# Changing a minibinder against N-alpha-acetyltransferase daf-31

The target is N-alpha-acetyltransferase daf-31 from Eimeriidae.

Target sequence: MCSLVRPSDVFDLFEMQHVNFVNLPENYVMKYYFFHSLSWPQLPTVAQDGQGKIVGYVLAKLEDENTQGQKPHGHVTSVAVLRQNRKLGLASKLMTLSQRAMEDIFAADYAALHVRVTNRAAYALYSKTLGFRVHDIDKEYYADKEDAFNMRNYFDKERRRKGRRPAEEEAACIPETSGKTQDSSVS

Starting binder: DAWEEVIMKMSLDELYELLELRNNIRAGRDPREALRRARRLIERVAREQGMPTEEAEEIVKRRMGRYIN

Structure prediction before any mutation:
């Protein structure tokens, strides 16, 4: 049975909060989900199983959209997949769909996120599967004073604008994902 | 950000209405009327927070323009 990955809609927001609540310690009030969906409707994404249940999500936004002299970039606010639905590549698909929208619709140059320096599984997903690289270490970023890796994935606009297929196939740099994902931070 | 402040002050009913209006605009379902209603809702909430009229109008222009294409 295949899961469908799609942009979220208004009826998904409570289920997204539920997935967040059961998987992550960083929880958001319902209005924050509305804020993301109203501001950047194409960026939040959900994974829906064959029974229509939401089993995973990405919550994402743009930053510096109205800052003088700054190019806009995407920010992944949160990502989670229910434990029983992991190892199916859902987190990678959710992130890829959201990042495609950041680039294609909003003209963002990169996506950024924060991840706890001790969260080895999320770090591996972002770095090995999704191509994020550490840009900086933000000291004492989290409420409990843990440091965060500030990671970025710069989009390859030259390859996509020149053609619809990858002309120079790099070895598939994205191995089969575990589907297990911890939170990217709250900002 | 003033937009975030406006959103955070809306009731859930107002937020659902705004999302429905946004969806109507994107789908081409009476988009002029949906835009007018969305504008009035946003401006009303902004004015209730004491936001100057010019600032409220700028937010609507910037944020609602993204829904028309």
């Amino acid at each position: 049975m295949c899961s469908l990955v799609r942009p979220s809609d208004v009826f998904d927001l409570f289920e997204m909060q539920h997935v967040n609540f059961v998987n992550l310690p960083e929880n958001y009030v319902m209005k924050y989900y509305f804020f993301h969906s109203l501001s950047w409707p194409q960026l939040p994404t959900v994974a829906q199983d064959g029974q229509g249940k939401i089993v995973g999500y990405v919550l994402a936004k743009l930053e510096d959209e109205n800052t003088q002299g700054q190019k806009p970039h995407g920010h992944v606010t949160s990502v989670a997949v229910l434990r029983q639905n992991r190892k199916l590549g859902l987190a990678s698909k959710l992130m890829t769909l959201s990042q495609r929208a950041m680039e294609d619709i909003f003209a963002a140059d990169y996506a950024a996120l924060h991840v706890r320096v001790t969260n080895r599984a999320a770090y591996a997903l972002y770095s090995k599967t999704l191509g994020f690289r550490v840009h900086d270490i933000d000291k004492e970023y989290y409420a409990d004073k843990e440091d965060a890796f500030n990671m970025r994935n710069y989009f390859d606009k030259e390859r996509r604008r020149k053609g619809r297929r990858p002309a120079e196939e790099e070895a598939a740099c994205i191995p089969e994902t575990s589907g297990k994902t911890q939170d990217s931070s709250v900002s | 950000d003033a937009w975030e402040e406006v959103i955070m002050k809306m009731s859930l009913d107002e937020l659902y209405e705004l999302l429905e209006l946004r969806n109507n605009i994107r789908a081409g379902r009476d988009p002029r009327e949906a835009l007018r209603r969305a504008r009035r809702l946003i401006e009303r909430v902004a004015r209730e927070q004491g936001m100057p009229t010019e600032e409220a109008e700028e937010i609507v222009k910037r944020r609602m323009g993204r829904y028309i294409n």

Every structure and outcome here is a computed prediction, with nothing measured in the lab.

## Trial 1: E20R

E20, in the binder's helix 2, has no stable contact with the target. The E20R form is predicted to grip more tightly than the starting binder and becomes the parent, the design on which further changes are made.

R20 finds no steady partner either, but binder N23 gains a hydrogen bond to target D9. Reversing a negative charge may help this stretch of helix approach the acidic D9.

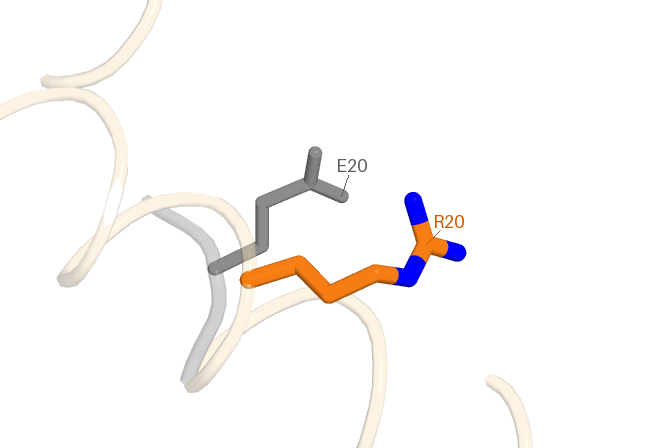
E20R, with the old side chain gray and the new one orange; target residues, blue in other close-ups, are too distant to appear. In every panel, a dashed line is a polar contact in that particular model; the text counts only contacts that most of the models share.

## Trial 2: Y16F

Y16, also in helix 2, rests against target V10 and F34. Removing its hydroxyl through Y16F yields a binder expected to hold less firmly than the parent, so the change is dropped.

The ring keeps target V10 but trades F34 for F11, which suggests that contact with F34 is worth preserving.

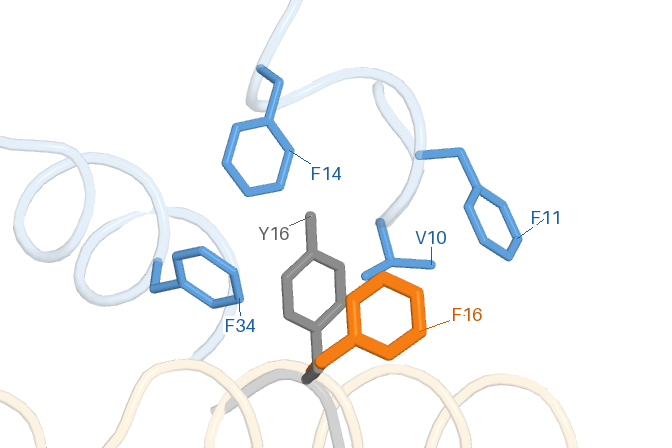
Y16F beside target V10, F11, F14 and F34.

## Trial 3: L15F+L18V

In helix 2, L15 lies against target K31 and F34, and L18 against target L38. As a result of L15F+L18V, much of the predicted affinity is lost, and the parent stays.

The variant cannot be placed reliably on the target. A bulky ring may crowd position 15, or the shorter, less helix-friendly valine may fit poorly at 18; this trial cannot separate the two.

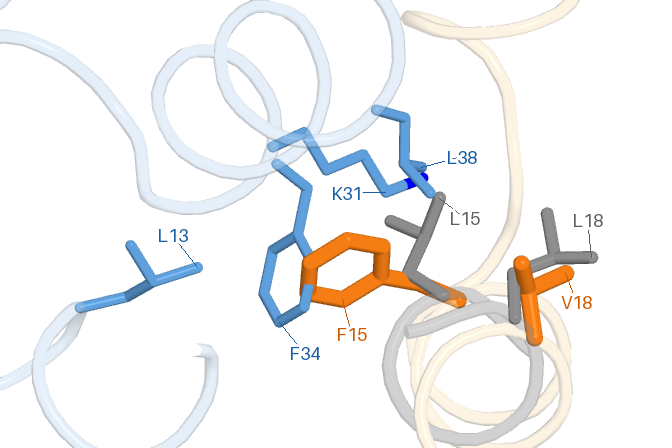
L15F+L18V laid onto the parent's pose, with target L13, K31, F34 and L38.

## Trial 4: A2L

A2, at the start of helix 1, makes no lasting target contact. Introduced into the binder, A2L lowers the computed affinity and is set aside.

L2 has no steady partner either. Binder R22 gains a hydrogen bond to the backbone of target S37, while binder L19 loses S37 and binder N23 loses its bond to target D9. The contacts do not explain how a change in helix 1 produces these shifts.

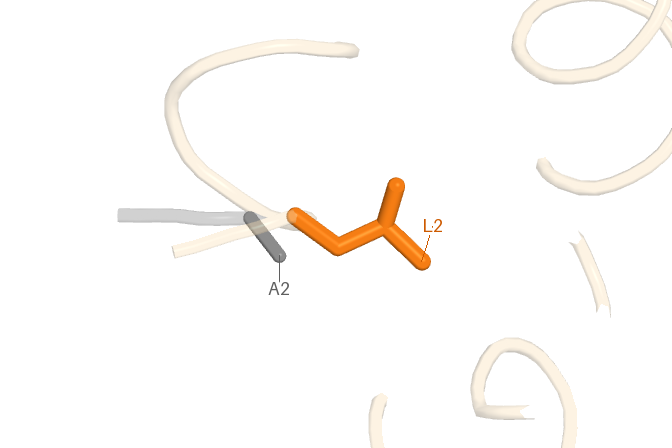
A2L, with no target residue near enough to draw.

## Trial 5: L12G

L12, early in helix 2, leans on target F34. The L12G form is predicted to grip far less tightly, so leucine stays.

No dependable binding arrangement emerges. Glycine removes a hydrophobic side chain and makes the backbone more flexible, and either could undermine this end of the helix.

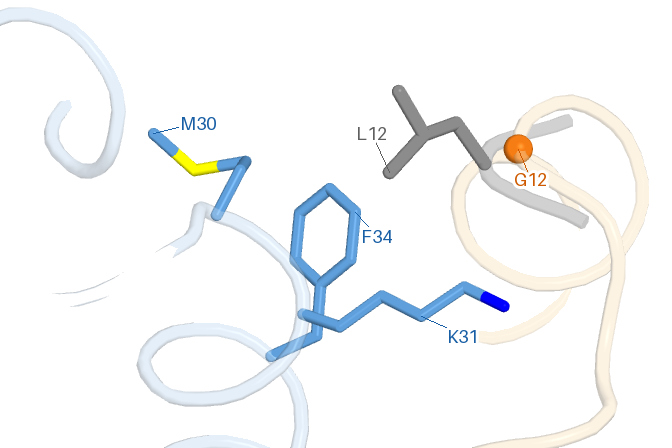
L12G near target M30, K31 and F34.

## Trial 6: M10D

M10, in the loop between helices 1 and 2, hydrogen-bonds through its backbone to target K31. M10D yields a binder with a much weaker modelled hold than the parent and is discarded.

Its placement on the target is uncertain. Aspartate has the same backbone atoms as methionine, so the harm is probably indirect: a short, charged side chain may unsettle the loop that presents them.

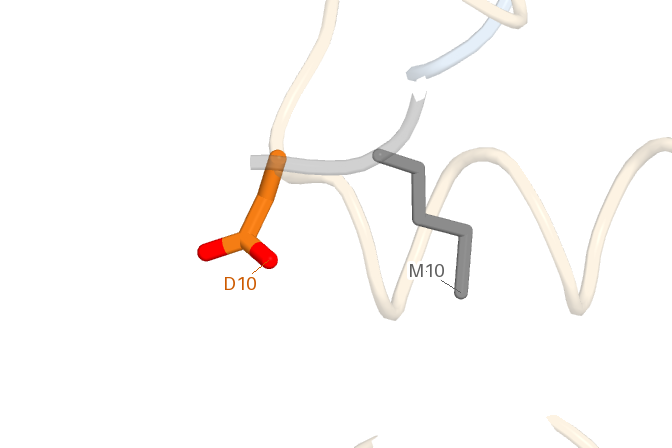
M10D laid onto the parent's pose, with no target residue close enough to show.

## Trial 7: D1F+M8L

D1, at the binder's N-terminus, has no steady target partner. M8, in helix 1, nestles against target K31 and hydrogen-bonds to it through the backbone. With D1F+M8L, predicted affinity falls sharply, and neither change is kept.

The complex has no trustworthy pose. Branched leucine may fit beside target K31 less well than flexible methionine, but the new terminal phenylalanine could also be responsible.

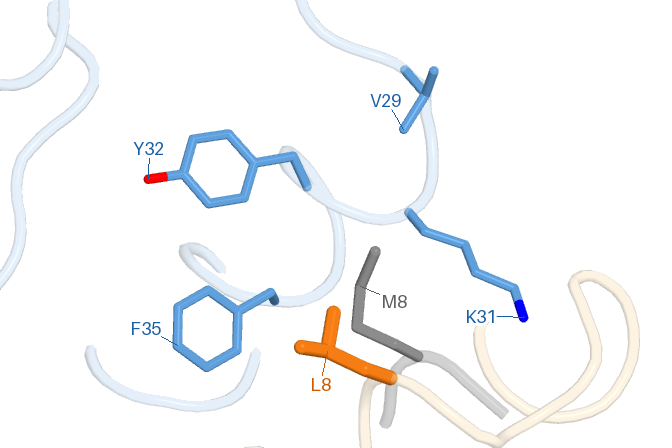
M8L among target V29, K31, Y32 and F35.

## Trial 8: L18K+R22K

Along helix 2, L18 touches target L38, and R22 touches target P41. Introduced together, L18K+R22K severely compromise the expected affinity, and the parent stands.

The binder shifts, and both lysines meet target L38. Binder L12 reaches target K31, while binder N23 now rests on target D9 and moves its hydrogen bond to the backbone of target V10. Placing charges against a hydrophobic leucine plausibly outweighs these additions, though neither lysine can be blamed individually.

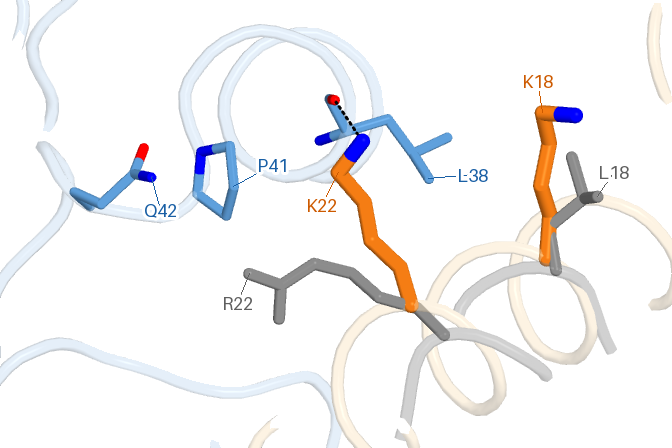
L18K+R22K with target L38, P41 and Q42.

## Trial 9: L18I+R66Q

Binder L18 sits against target L38, and R66, in helix 4, forms a salt bridge with target E65. The L18I+R66Q form is predicted to grip less tightly and is not retained.

I18 still meets target L38, but Q66 loses the salt bridge and only grazes target L38 through P41 and F106. Binder R22 and Y67 gain hydrogen bonds to the backbones of target S37 and L38, respectively. The missing charge pair is a likely cost, although isoleucine may contribute.

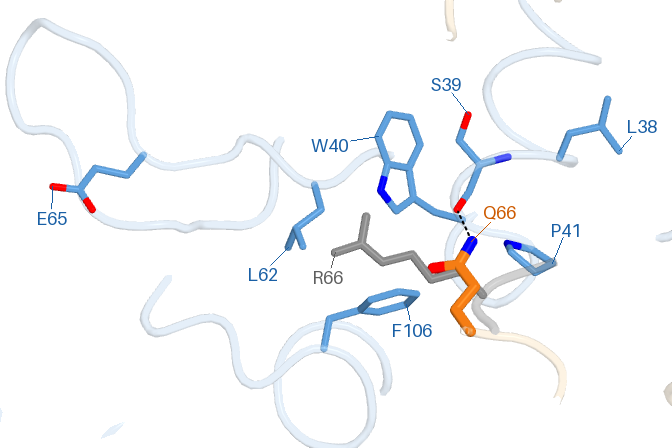
R66Q with target L38, S39, W40, P41, L62, E65 and F106.

## Trial 10: E4R

E4, in helix 1, lies against target F35. E4R yields a binder computed to hold less firmly than the parent, so glutamate remains.

R4 still touches F35, leaving the loss unexplained by contacts. The reversed charge may be less welcome here.

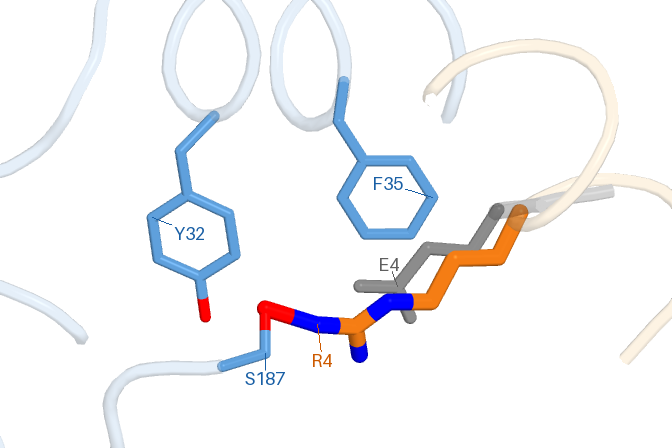
E4R with target Y32, F35 and S187.

## Trial 11: R66Q

Binder R66, the salt-bridge partner of target E65, now changes alone. As a result of R66Q, predicted affinity is lost, and arginine is kept.

Q66 merely brushes target S39, W40 and P41. Binder R22 gains a bond to the backbone of target S37, but binder L19 and N23 lose their contacts with target S37 and D9, respectively. Both variants carrying neutral Q66 fare worse, supporting a role for the salt bridge.

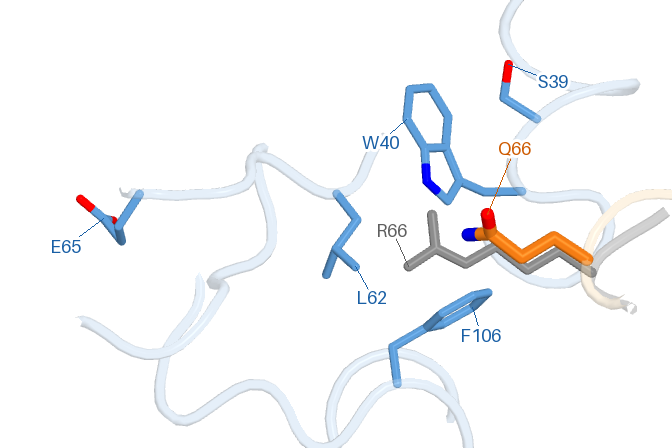
R66Q beside target S39, W40, L62, E65 and F106.

## Trial 12: Y16E

The ring of binder Y16 spans target V10 and F34. Introducing Y16E compromises the modelled affinity, leaving the parent in place.

E16 keeps F34 but loses V10, while binder M8 picks up target F35. Together with Y16F, this suggests that position 16 needs to cover both hydrophobic partners at once.

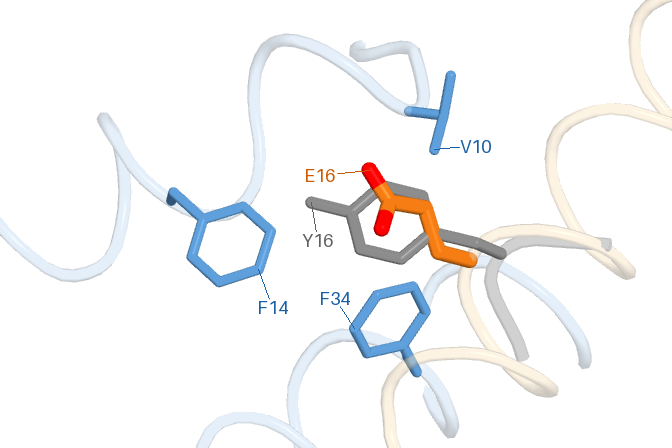
Y16E near target V10, F14 and F34.

## Trial 13: L15A+Y16F

Binder L15 contacts target K31 and F34, and its neighbor Y16 contacts target V10 and F34. The L15A+Y16F form is predicted to grip more tightly and becomes the parent, with E20R carried along.

A15 retains F34, and F16 now reaches target V10, F11 and F34 together. Binder D1 also gains a hydrogen bond to target N66, and binder W3 and M8 settle against target S39 and F35, respectively.

Y16F alone is unfavorable in the same background, so L15A makes the difference when F16 is present. The smaller side chain may give the ring room to settle, though L15A has not been tried alone. A change that loses by itself can still belong to a winning pair.

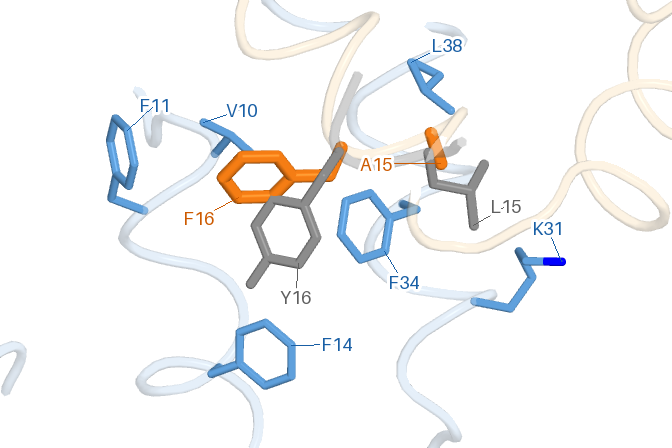
L15A+Y16F with target V10, F11, F14, K31, F34 and L38.

## Trial 14: R22A

R22, in helix 2, rests on target P41. R22A yields a binder expected to grip far more firmly than the parent, which it replaces.

A22 has no steady target contact. However, binder L19 gains target L13, and binder N23 presses against target D9 and hydrogen-bonds to the backbone of target V10. The recent gains at binder D1, W3 and M8 disappear.

Removing a long, charged side chain probably lets helix 2 seat better. The same N23 contacts appear with the unfavorable L18K+R22K, so they alone do not guarantee a gain.

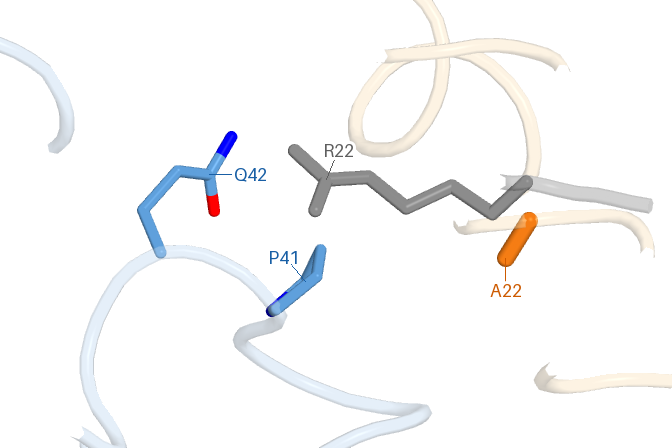
R22A beside target P41 and Q42.

## Trial 15: L12I

Binder L12 now touches both target K31 and F34. With L12I, predicted affinity is neither clearly gained nor lost, and the parent is retained.

I12 keeps both partners, suggesting that hydrophobic bulk matters more here than exact branching.

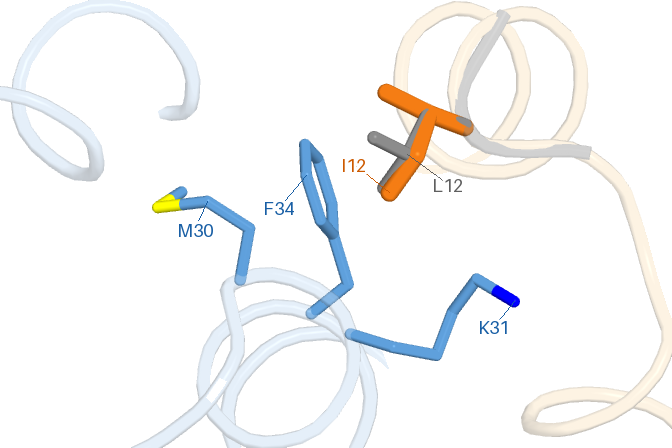
L12I near target M30, K31 and F34.

## The resulting design

The best design carries L15A+Y16F+E20R+R22A. Its interface is modelled with confidence, and its predicted binding is far better than that of the starting binder.

Final sequence: DAWEEVIMKMSLDEAFELLRLANNIRAGRDPREALRRARRLIERVAREQGMPTEEAEEIVKRRMGRYIN

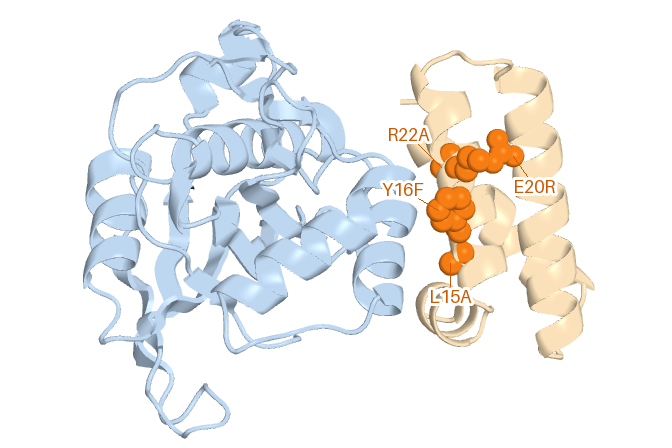
The final complex, with the target pale blue, the binder pale orange and the side chains of L15A+Y16F+E20R+R22A as orange spheres.

## What this target wants from a binder

The predictions favor a hydrophobic face on helix 2 covering target V10, F11, L13, F34 and L38. On the binder, that means leucine or isoleucine at 12, a small alanine at 15 paired with phenylalanine at 16, and the leucines retained at 18 and 19. They also favor alanine over arginine at 22, and arginine over glutamate at 20, near where binder N23 meets target D9 and V10.

Around this core, the favored design keeps binder E4 and I7 against target F35, binder W3 bonded to target S39, and the backbones of binder I7, M8 and M10 bonded to target K31. In helix 4, positively charged R63 and R66 pair with target E65, while binder Y67 lies against target L38 and P41.

The predictions disfavor binder A2L, E4R, M10D, L12G, Y16E and R66Q, as well as Y16F while L15 remains. L15F+L18V, D1F+M8L and L18K+R22K are strongly disfavored as pairs, with each member's share unresolved. Overall, fit appears to matter more than side-chain size: the largest predicted gain comes from trimming a residue that already touches the target.